# Substitutions in a minibinder against a bacterial transposase

The target is a bacterial transposase: MIGLPTGTRVWLAAGATDMRRGFDGLAAIVQAKLEEDPFSGHVFVFRGRKGDRIKVLWWSGDGMCLLAKRLEHGRFVWPGAESGVVHLTPAQLSMLLEGIDWRRPTRTRKPTQV

The starting binder: DDFDDDPDASIRMQVRRGNKTYAFVIRLDDDGKLKDIRFADDDPEGIAFVKKNAWKFLVVRPLLDQ

Folding the sequences together gives this model.
């Protein structure tokens, strides 16, 4: 089955994160700020101060993965630092990665597959 | 280098296994589907690992097609 493993959570660190941070720096934020395990297999998302860059960190079971994406135009929709840690659904993560307003619900038919 | 000269990709991936890091760029077509994976270096071990486990490193990408 292609897709996120069953039980995978998507966590978003609200506010700005220093985009110079790599694997260890972001993992430290996961542990300290999000109070989660960077090796859990969950997906952790961070945005830079300018809003045009994100990094996504997760443990694949075989390696620590770091995805970096930059928008050509606009900014990623992001909650302010006062929001702390925000959980995203897979649909919200997909919308976020495309630069769309992921906070608006995307209603779909009742899912019949996992 | 060639990795830095890929203007079609805005998604850059790194995977760290132990003390090795594999860097590659994911290219997407106009519909946002996976088109290609291009590696920074000719490292056959790293290329084989990434290709064998590609679905694990593209965990967020398949959701864009759903």
């Amino acid at each position: 089955m292609i897709g996120l493993p069953t039980g995978t959570r998507v966590w978003l660190a609200a506010g700005a994160t220093d985009m110079r941070r790599g694997f260890d720096g972001l993992a430290a934020i996961v542990q300290a700020k999000l109070e989660e395990d960077p090796f859990s297999g969950h997906v952790f998302v961070f945005r830079g101060r300018k809003g045009d860059r994100i990094k996504v960190l997760w443990w694949s079971g075989d390696g620590m993965c770091l995805l970096a994406k930059r928008l050509e135009h606009g900014r990623f929709v992001w909650p302010g630092a006062e929001s702390g840690v925000v959980h995203l659904t897979p649909a919200q993560l997909s919308m976020l990665l495309e630069g769309i307003d992921w906070r608006r619900p995307t209603r779909t038919r009742k899912p019949t597959q996992v | 280098d060639d990795f830095d000269d890929d203007p079609d990709a805005s998604i850059r991936m790194q995977v760290r296994r132990g003390n090795k890091t594999y860097a590659f760029v994911i290219r997407l077509d106009d519909d946002g589907k996976l088109k290609d994976i291009r590696f920074a270096d000719d490292d056959p071990e790293g290329i084989a690992f990434v290709k064998k486990n590609a679905w694990k490193f593209l965990v967020v990408r398949p959701l864009l097609d759903q």

Nothing here is measured: every structure and every effect on binding is a model's prediction.

## Round 1: Arg12Val

The Arg12Val mutant looks like a step backward in predicted binding. Binder Arg12, in the first strand, pairs its backbone with target Ala68. Valine could make the same hydrogen bond, but the variant cannot be placed reliably, so the cause is unclear. The starting design remains the reference, meaning the best design so far.

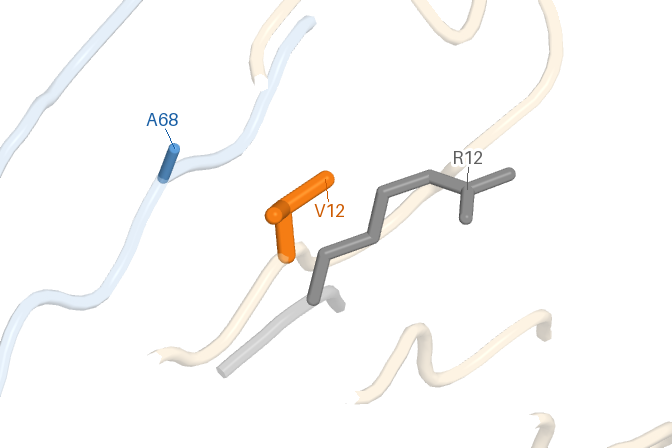
Arg12Val beside target Ala68, with the old side chain gray, the new one orange and the target blue. Only one of the repeated predictions is pictured each time, with dashes for its possible hydrogen bonds; some don't hold up in repeat predictions, and the text doesn't count them.

## Round 2: Thr21Trp + Leu64Tyr

Here is the call for Thr21Trp + Leu64Tyr: predicted binding is sharply down. Binder Thr21, in the second strand, only grazes target Phe23, and Leu64, in the second helix, has no lasting contact. Larger aromatics may be hard to accommodate, but no dependable complex emerges and neither substitution is isolated.

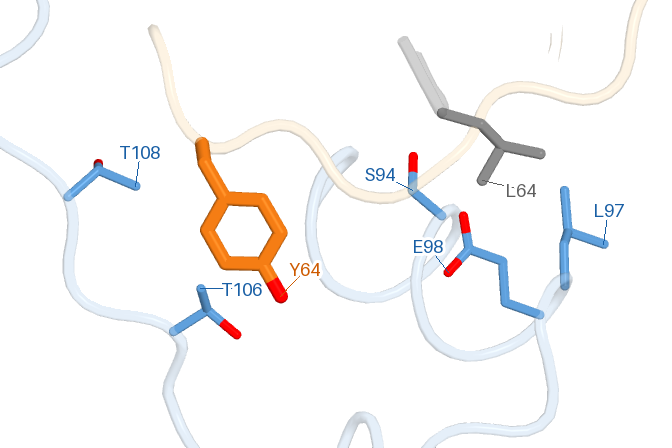
Leu64Tyr overlaid on the reference pose, near target Ser94, Leu97 and Glu98.

## Round 3: Gln14Val

Against the target, the Gln14Val form is predicted to perform worse than the reference. Both residues at this first-strand position rest on target Phe23 and pair backbones with Leu66. Binder Asp4 gains a salt bridge to target Arg53, while binder Met13 loses its packing against Leu66. Branched valine may subtly disturb the strand's fit.

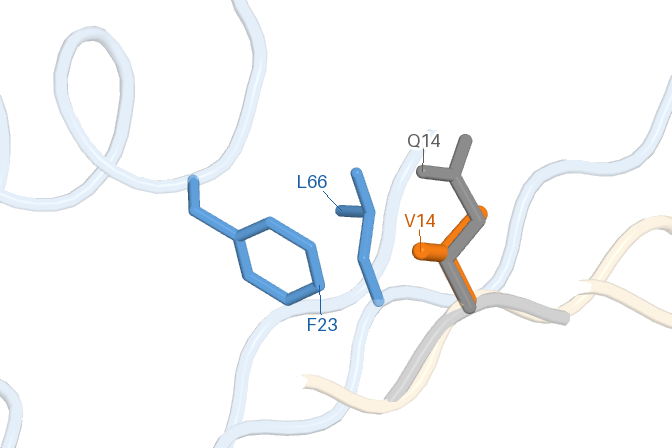
Gln14Val with target Phe23 and Leu66.

## Round 4: Arg17Lys + Phe49Leu

Next to the reference, the Arg17Lys + Phe49Leu variant is predicted to bind better. In the binder's first strand, Arg17 brushes target Asp62 and Gly63, and lysine only Asp62. In the first helix, Leu49 lies against Asp62 as phenylalanine does.

The binder shifts, however: its Pro7 and Ser10 gain backbone hydrogen bonds to target Arg70, and its Met13 trades target Leu66 for Cys65. Smaller side chains may allow better seating, though neither earns separate credit. Both carry forward in the new reference.

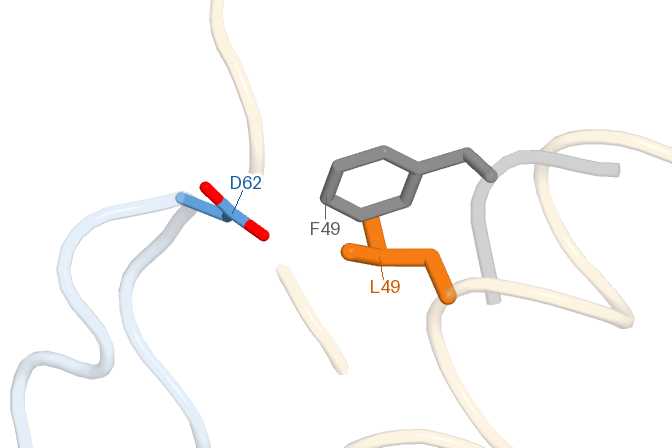
Phe49Leu beside target Asp62.

## Round 5: Arg16Trp

Adding Arg16Trp to the binder is expected to make binding much weaker. Binder Arg16, in the first strand, leans on target Phe23, forms a salt bridge with Asp24 and pairs backbones with Met64. The variant has no trustworthy placement, but lost charge and added bulk are plausible causes.

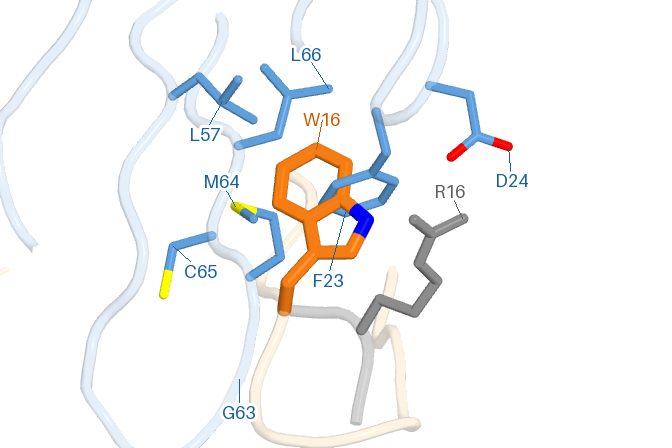
Arg16Trp overlaid on the reference pose, near target Phe23, Asp24 and Met64.

## Round 6: Asp2Tyr + Arg16His

Honestly, the Asp2Tyr + Arg16His mutant looks like a setback in the model. Tyrosine removes the salt bridge from the binder's opening loop to target Lys55. Histidine keeps the contacts with target Phe23 and Met64 but loses the bridge to Asp24. The binder also moves, and its Pro7 releases target Arg70. Either missing charge pair could contribute.

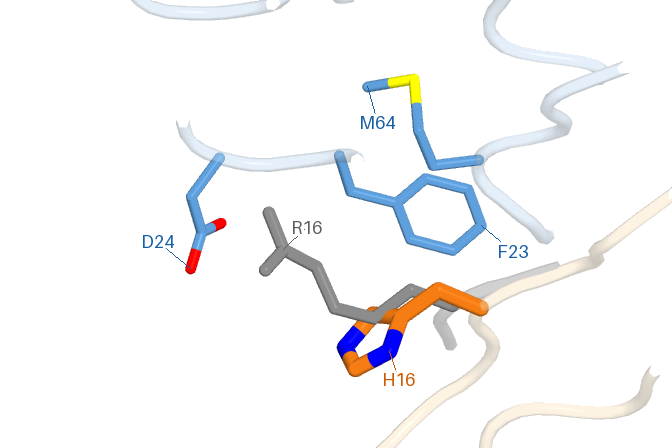
Arg16His with target Phe23, Asp24 and Met64.

## Round 7: Arg16Tyr

For Arg16Tyr, the call is that computed binding is far down. No convincing bound arrangement appears. Like tryptophan and largely neutral histidine, tyrosine cannot replace arginine's salt bridge to target Asp24, which suggests that this position needs a long, positive side chain.

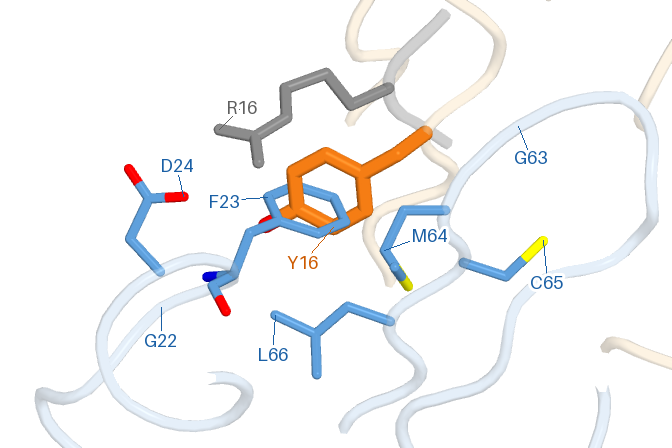
Arg16Tyr overlaid on the reference pose, near target Phe23, Asp24 and Met64.

## Round 8: Leu49Ser

The Leu49Ser form performs worse than the reference in the prediction. Serine loses leucine's contact with target Asp62, although binder Lys17 now packs and forms a salt bridge there. Binder Pro7, Val15 and Phe57 lose contacts with target Arg70, Gly63 and Ile2, respectively. The first helix probably needs some nonpolar bulk here.

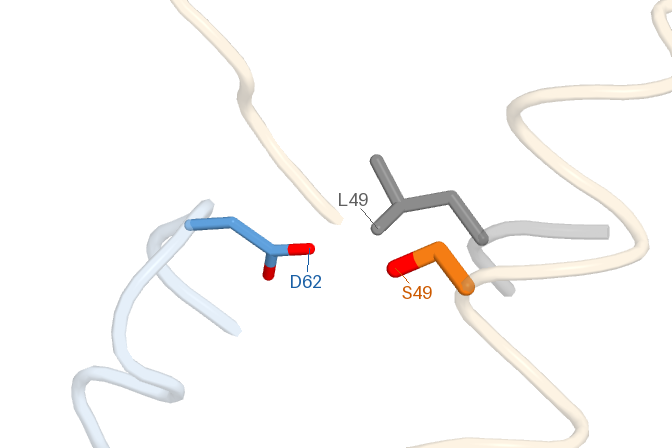
Leu49Ser beside target Asp62.

## Round 9: Phe3Asp + Ala9Gln

Compared with the reference, the Phe3Asp + Ala9Gln variant is modelled to bind worse. In the opening loop, Phe3 covers target Ala68, Lys69 and Arg70, whereas aspartate forms a salt bridge with Lys50. Gln9 lacks alanine's backbone bond to target Arg70 and merely skims Glu72. Binder Pro7 and Ser10 also let go of Arg70. The new charge pair apparently cannot repay these losses.

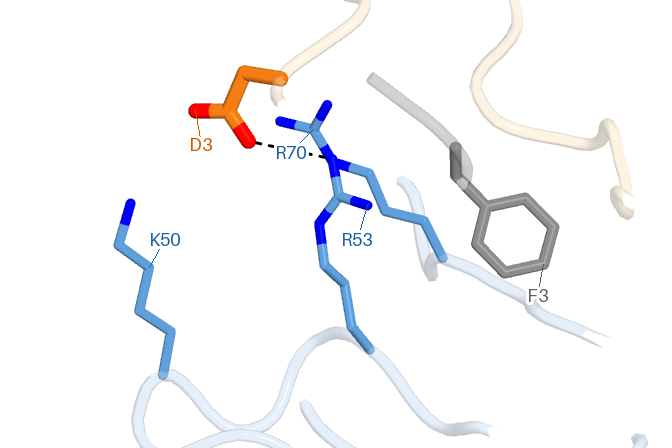
Phe3Asp near target Lys50, Arg53 and Arg70, with the old binder overlaid on the new pose.

## Round 10: Arg12Val + Gln14Val

Adding Arg12Val + Gln14Val is predicted to weaken binding greatly. The original residues pair backbones with target Ala68 and Leu66, while the variant's position is uncertain. Valine generally suits strands, yet each substitution also fares worse alone in the starting design, so strand preference seems an insufficient guide.

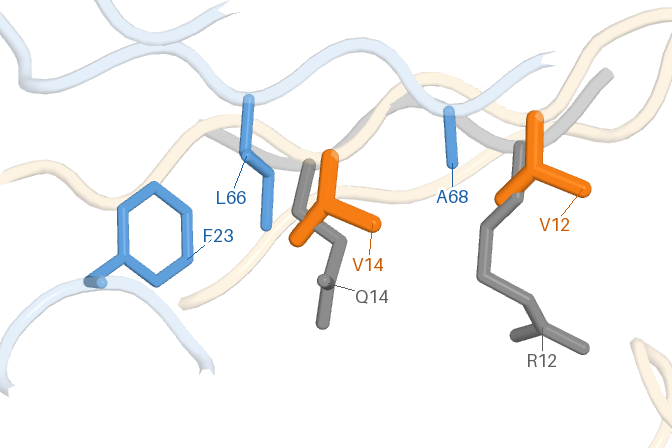
Arg12Val and Gln14Val with target Phe23, Leu66 and Ala68.

## Round 11: Gln14His + Phe57Trp

The Gln14His + Phe57Trp mutant looks like a step backward in modelled binding. His14 preserves the contacts with target Phe23 and Leu66. Phe57, in a binder loop, nestles among target Ile2, Leu4, Val43, Trp58, Leu67, Leu93 and Leu97. Tryptophan adds Val56 but keeps only Ile2, Trp58 and Leu93, and binder Pro7 loses target Arg70. The larger ring may fit this hydrophobic pocket poorly, though histidine could share the blame.

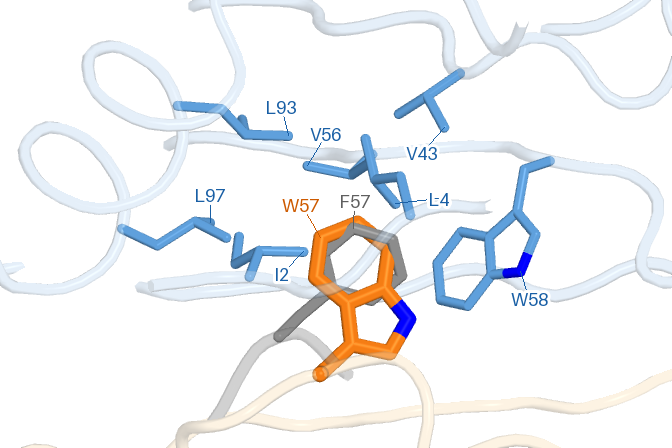
Phe57Trp among target Ile2, Val56, Trp58, Leu93 and their neighbours.

## Round 12: Phe3Gly + Met13Arg

Here is the call for Phe3Gly + Met13Arg: expected binding drops steeply. Glycine removes the ring lying along target Ala68 to Arg70. Arginine brings charge to the first strand where methionine meets target Trp58, Cys65 and Leu67. Either could hurt, but there is no reliable complex to inspect.

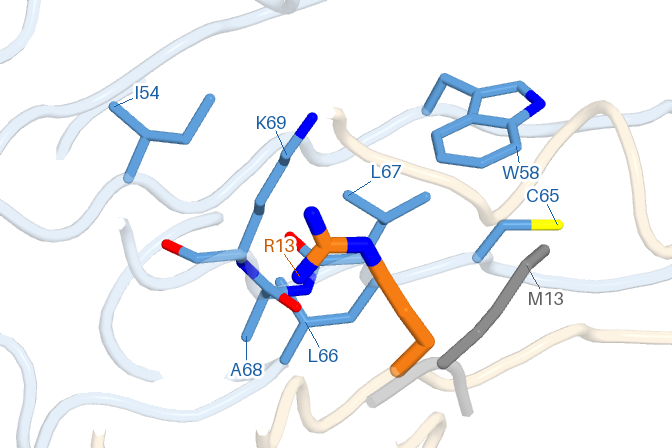
Met13Arg overlaid on the reference pose, near target Trp58, Cys65 and Leu67.

## Round 13: Ser10Trp + Lys17Arg

Against the target, the Ser10Trp + Lys17Arg form is computed to do worse than the reference. Trp10 loses serine's backbone pairing with target Arg70 and only grazes Lys69, while binder Pro7 also releases Arg70. Position 17 brushes target Asp62 either way. The visible losses cluster near position 10, although its effect is not isolated.

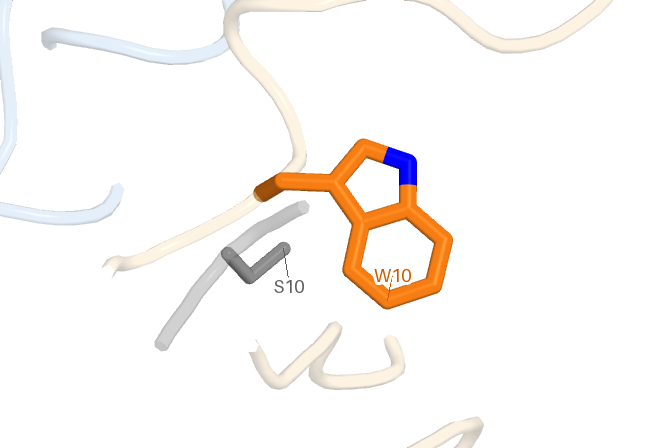
Ser10Trp, with the old binder overlaid on the new pose and no target residue close enough to draw.

## Round 14: Ser10Asn + Met13Gln

Next to the reference, the Ser10Asn + Met13Gln variant is predicted to bind about equally well. Asn10 keeps the backbone bond to target Arg70. Gln13 retains target Leu67 but loses Trp58 and Cys65. Being uncharged and similar in length to methionine may make glutamine tolerable. Neither substitution is kept.

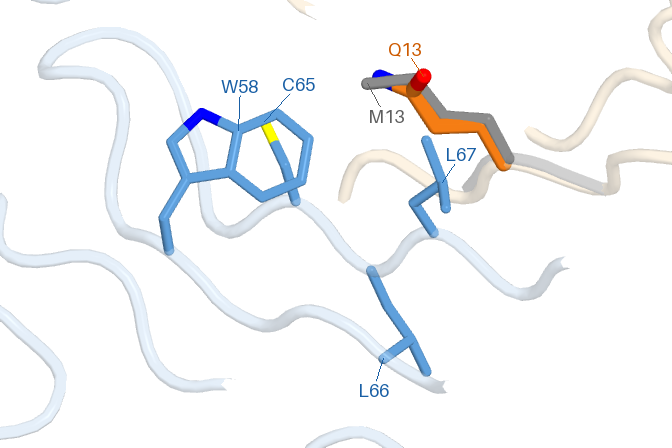
Met13Gln with target Trp58, Cys65, Leu66 and Leu67.

## Round 15: Phe57Tyr

Adding Phe57Tyr to the binder should make binding weaker, the model predicts. Of the target's hydrophobic pocket, tyrosine contacts only Trp58. The binder shifts, and its Pro7 loses target Arg70. The sole addition is a hydroxyl, which probably suits neither the pocket's shape nor its nonpolar lining.

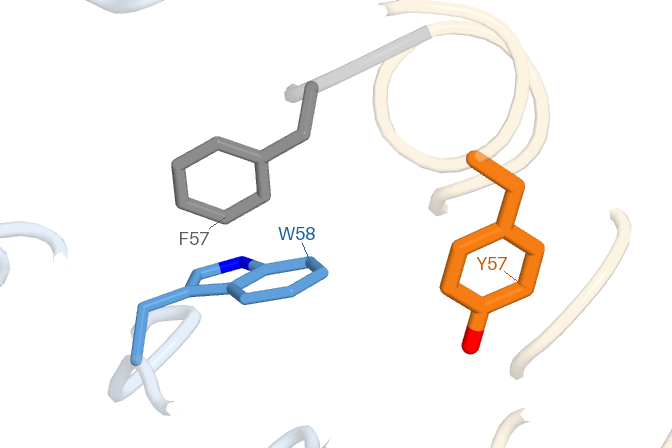
Phe57Tyr beside target Trp58, with the old binder overlaid on the new pose.

## Round 16: Asn53Leu

Honestly, the Asn53Leu mutant looks like a loss in predicted binding. Both side chains reach target Cys65 from the first helix, yet binder Pro7 and Ser10 lose their bonds to target Arg70. The local contacts do not explain this.

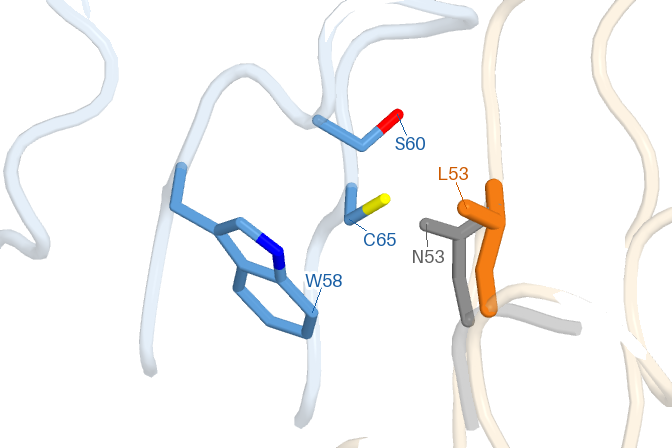
Asn53Leu with target Trp58, Ser60 and Cys65.

## Round 17: Arg12Val + Leu58Pro

The call for Arg12Val + Leu58Pro is that predicted binding is up. Val12 keeps the backbone pairing with target Ala68. Binder Leu58, in a loop, scarcely reaches target Leu67, whereas proline settles against Met1 and Ile2 and may stiffen the loop. Given round 1, proline is the likelier contributor, but it is not tested alone. Both substitutions enter the new reference.

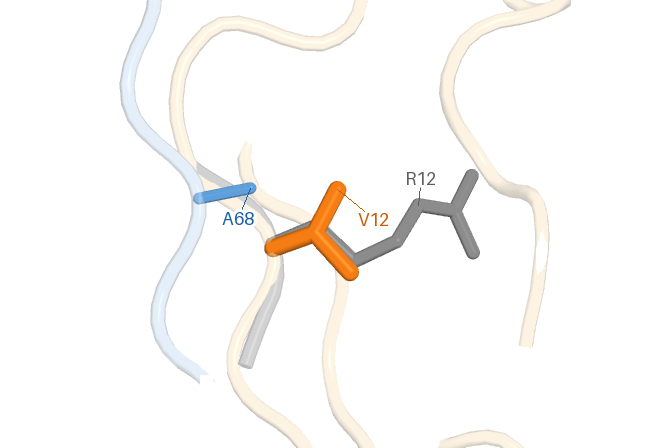
Arg12Val beside target Ala68.

## Round 18: Trp55Arg

Against the target, the Trp55Arg form is predicted to perform far better than the reference. Neither residue at this first-helix position makes a persistent target contact, so the effect seems indirect. Binder Asp1 and Asp2 gain salt bridges to target Arg53 and Lys55, and binder Phe3 gains packing against target Lys69. How arginine brings this about is unclear. The variant becomes the reference.

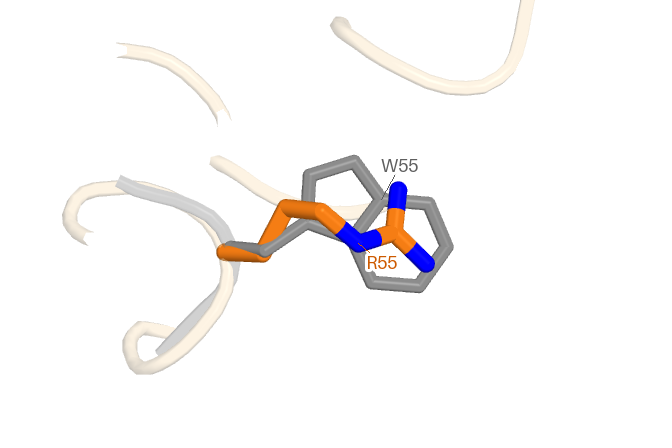
Trp55Arg, with no target residue near enough to draw.

## Round 19: Ser10Asn + Phe57Leu

Beside the reference, the Ser10Asn + Phe57Leu variant is expected to bind worse. Asn10 again holds target Arg70. Leu57 keeps target Trp58 and Leu67 but loses Ile2, Val56 and Leu97, and binder Pro58 leaves target Met1. New contacts from binder Ile11 to target Leu67 and binder Asn53 to target Asp62 apparently fall short. Leucine probably underfills the pocket, though its effect is not isolated. The reference stands.

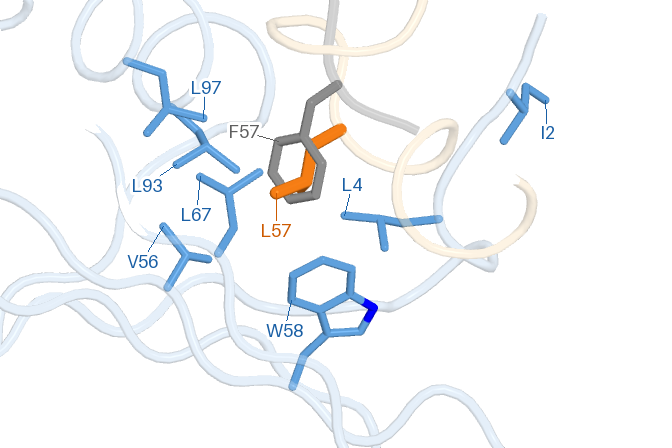
Phe57Leu among target Ile2, Val56, Trp58, Leu67 and Leu97.

## What this target wants from a binder

The best design, from round 18, carries Arg12Val + Arg17Lys + Phe49Leu + Trp55Arg + Leu58Pro. It is predicted to bind far better than the start, with a confidently modelled interface.

Its sequence: DDFDDDPDASIVMQVRKGNKTYAFVIRLDDDGKLKDIRFADDDPEGIALVKKNARKFPVVRPLLDQ

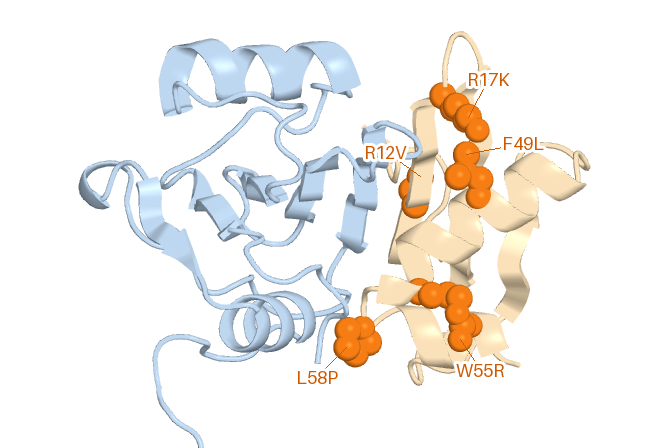
The final complex, with the target pale blue, the binder pale orange and side chains that differ from the start as orange spheres.

The predictions favor a binder strand whose positions 10, 12, 14 and 16 pair backbones with target Arg70, Ala68, Leu66 and Met64. Along it, they prefer a small polar residue at 10, glutamine at 14 and especially arginine at 16, which reaches target Phe23 and Asp24. Position 13 appears to suit an uncharged, flexible side chain.

For the hydrophobic pocket around target Trp58, they favor phenylalanine at binder position 57, with proline beside it. The first helix does best with Leu49, Asn53 and Arg55. In the opening loop, they favor Phe3, acidic residues facing target Arg53 and Lys55, and a backbone that holds target Arg70.

The predictions argue against aromatic replacements for binder Arg16, serine at 49, leucine at 53 and tyrosine at 57. Paired substitutions also caution, less directly, against tryptophan at 10, arginine at 13, removing the ring at 3, and a larger or smaller side chain at 57.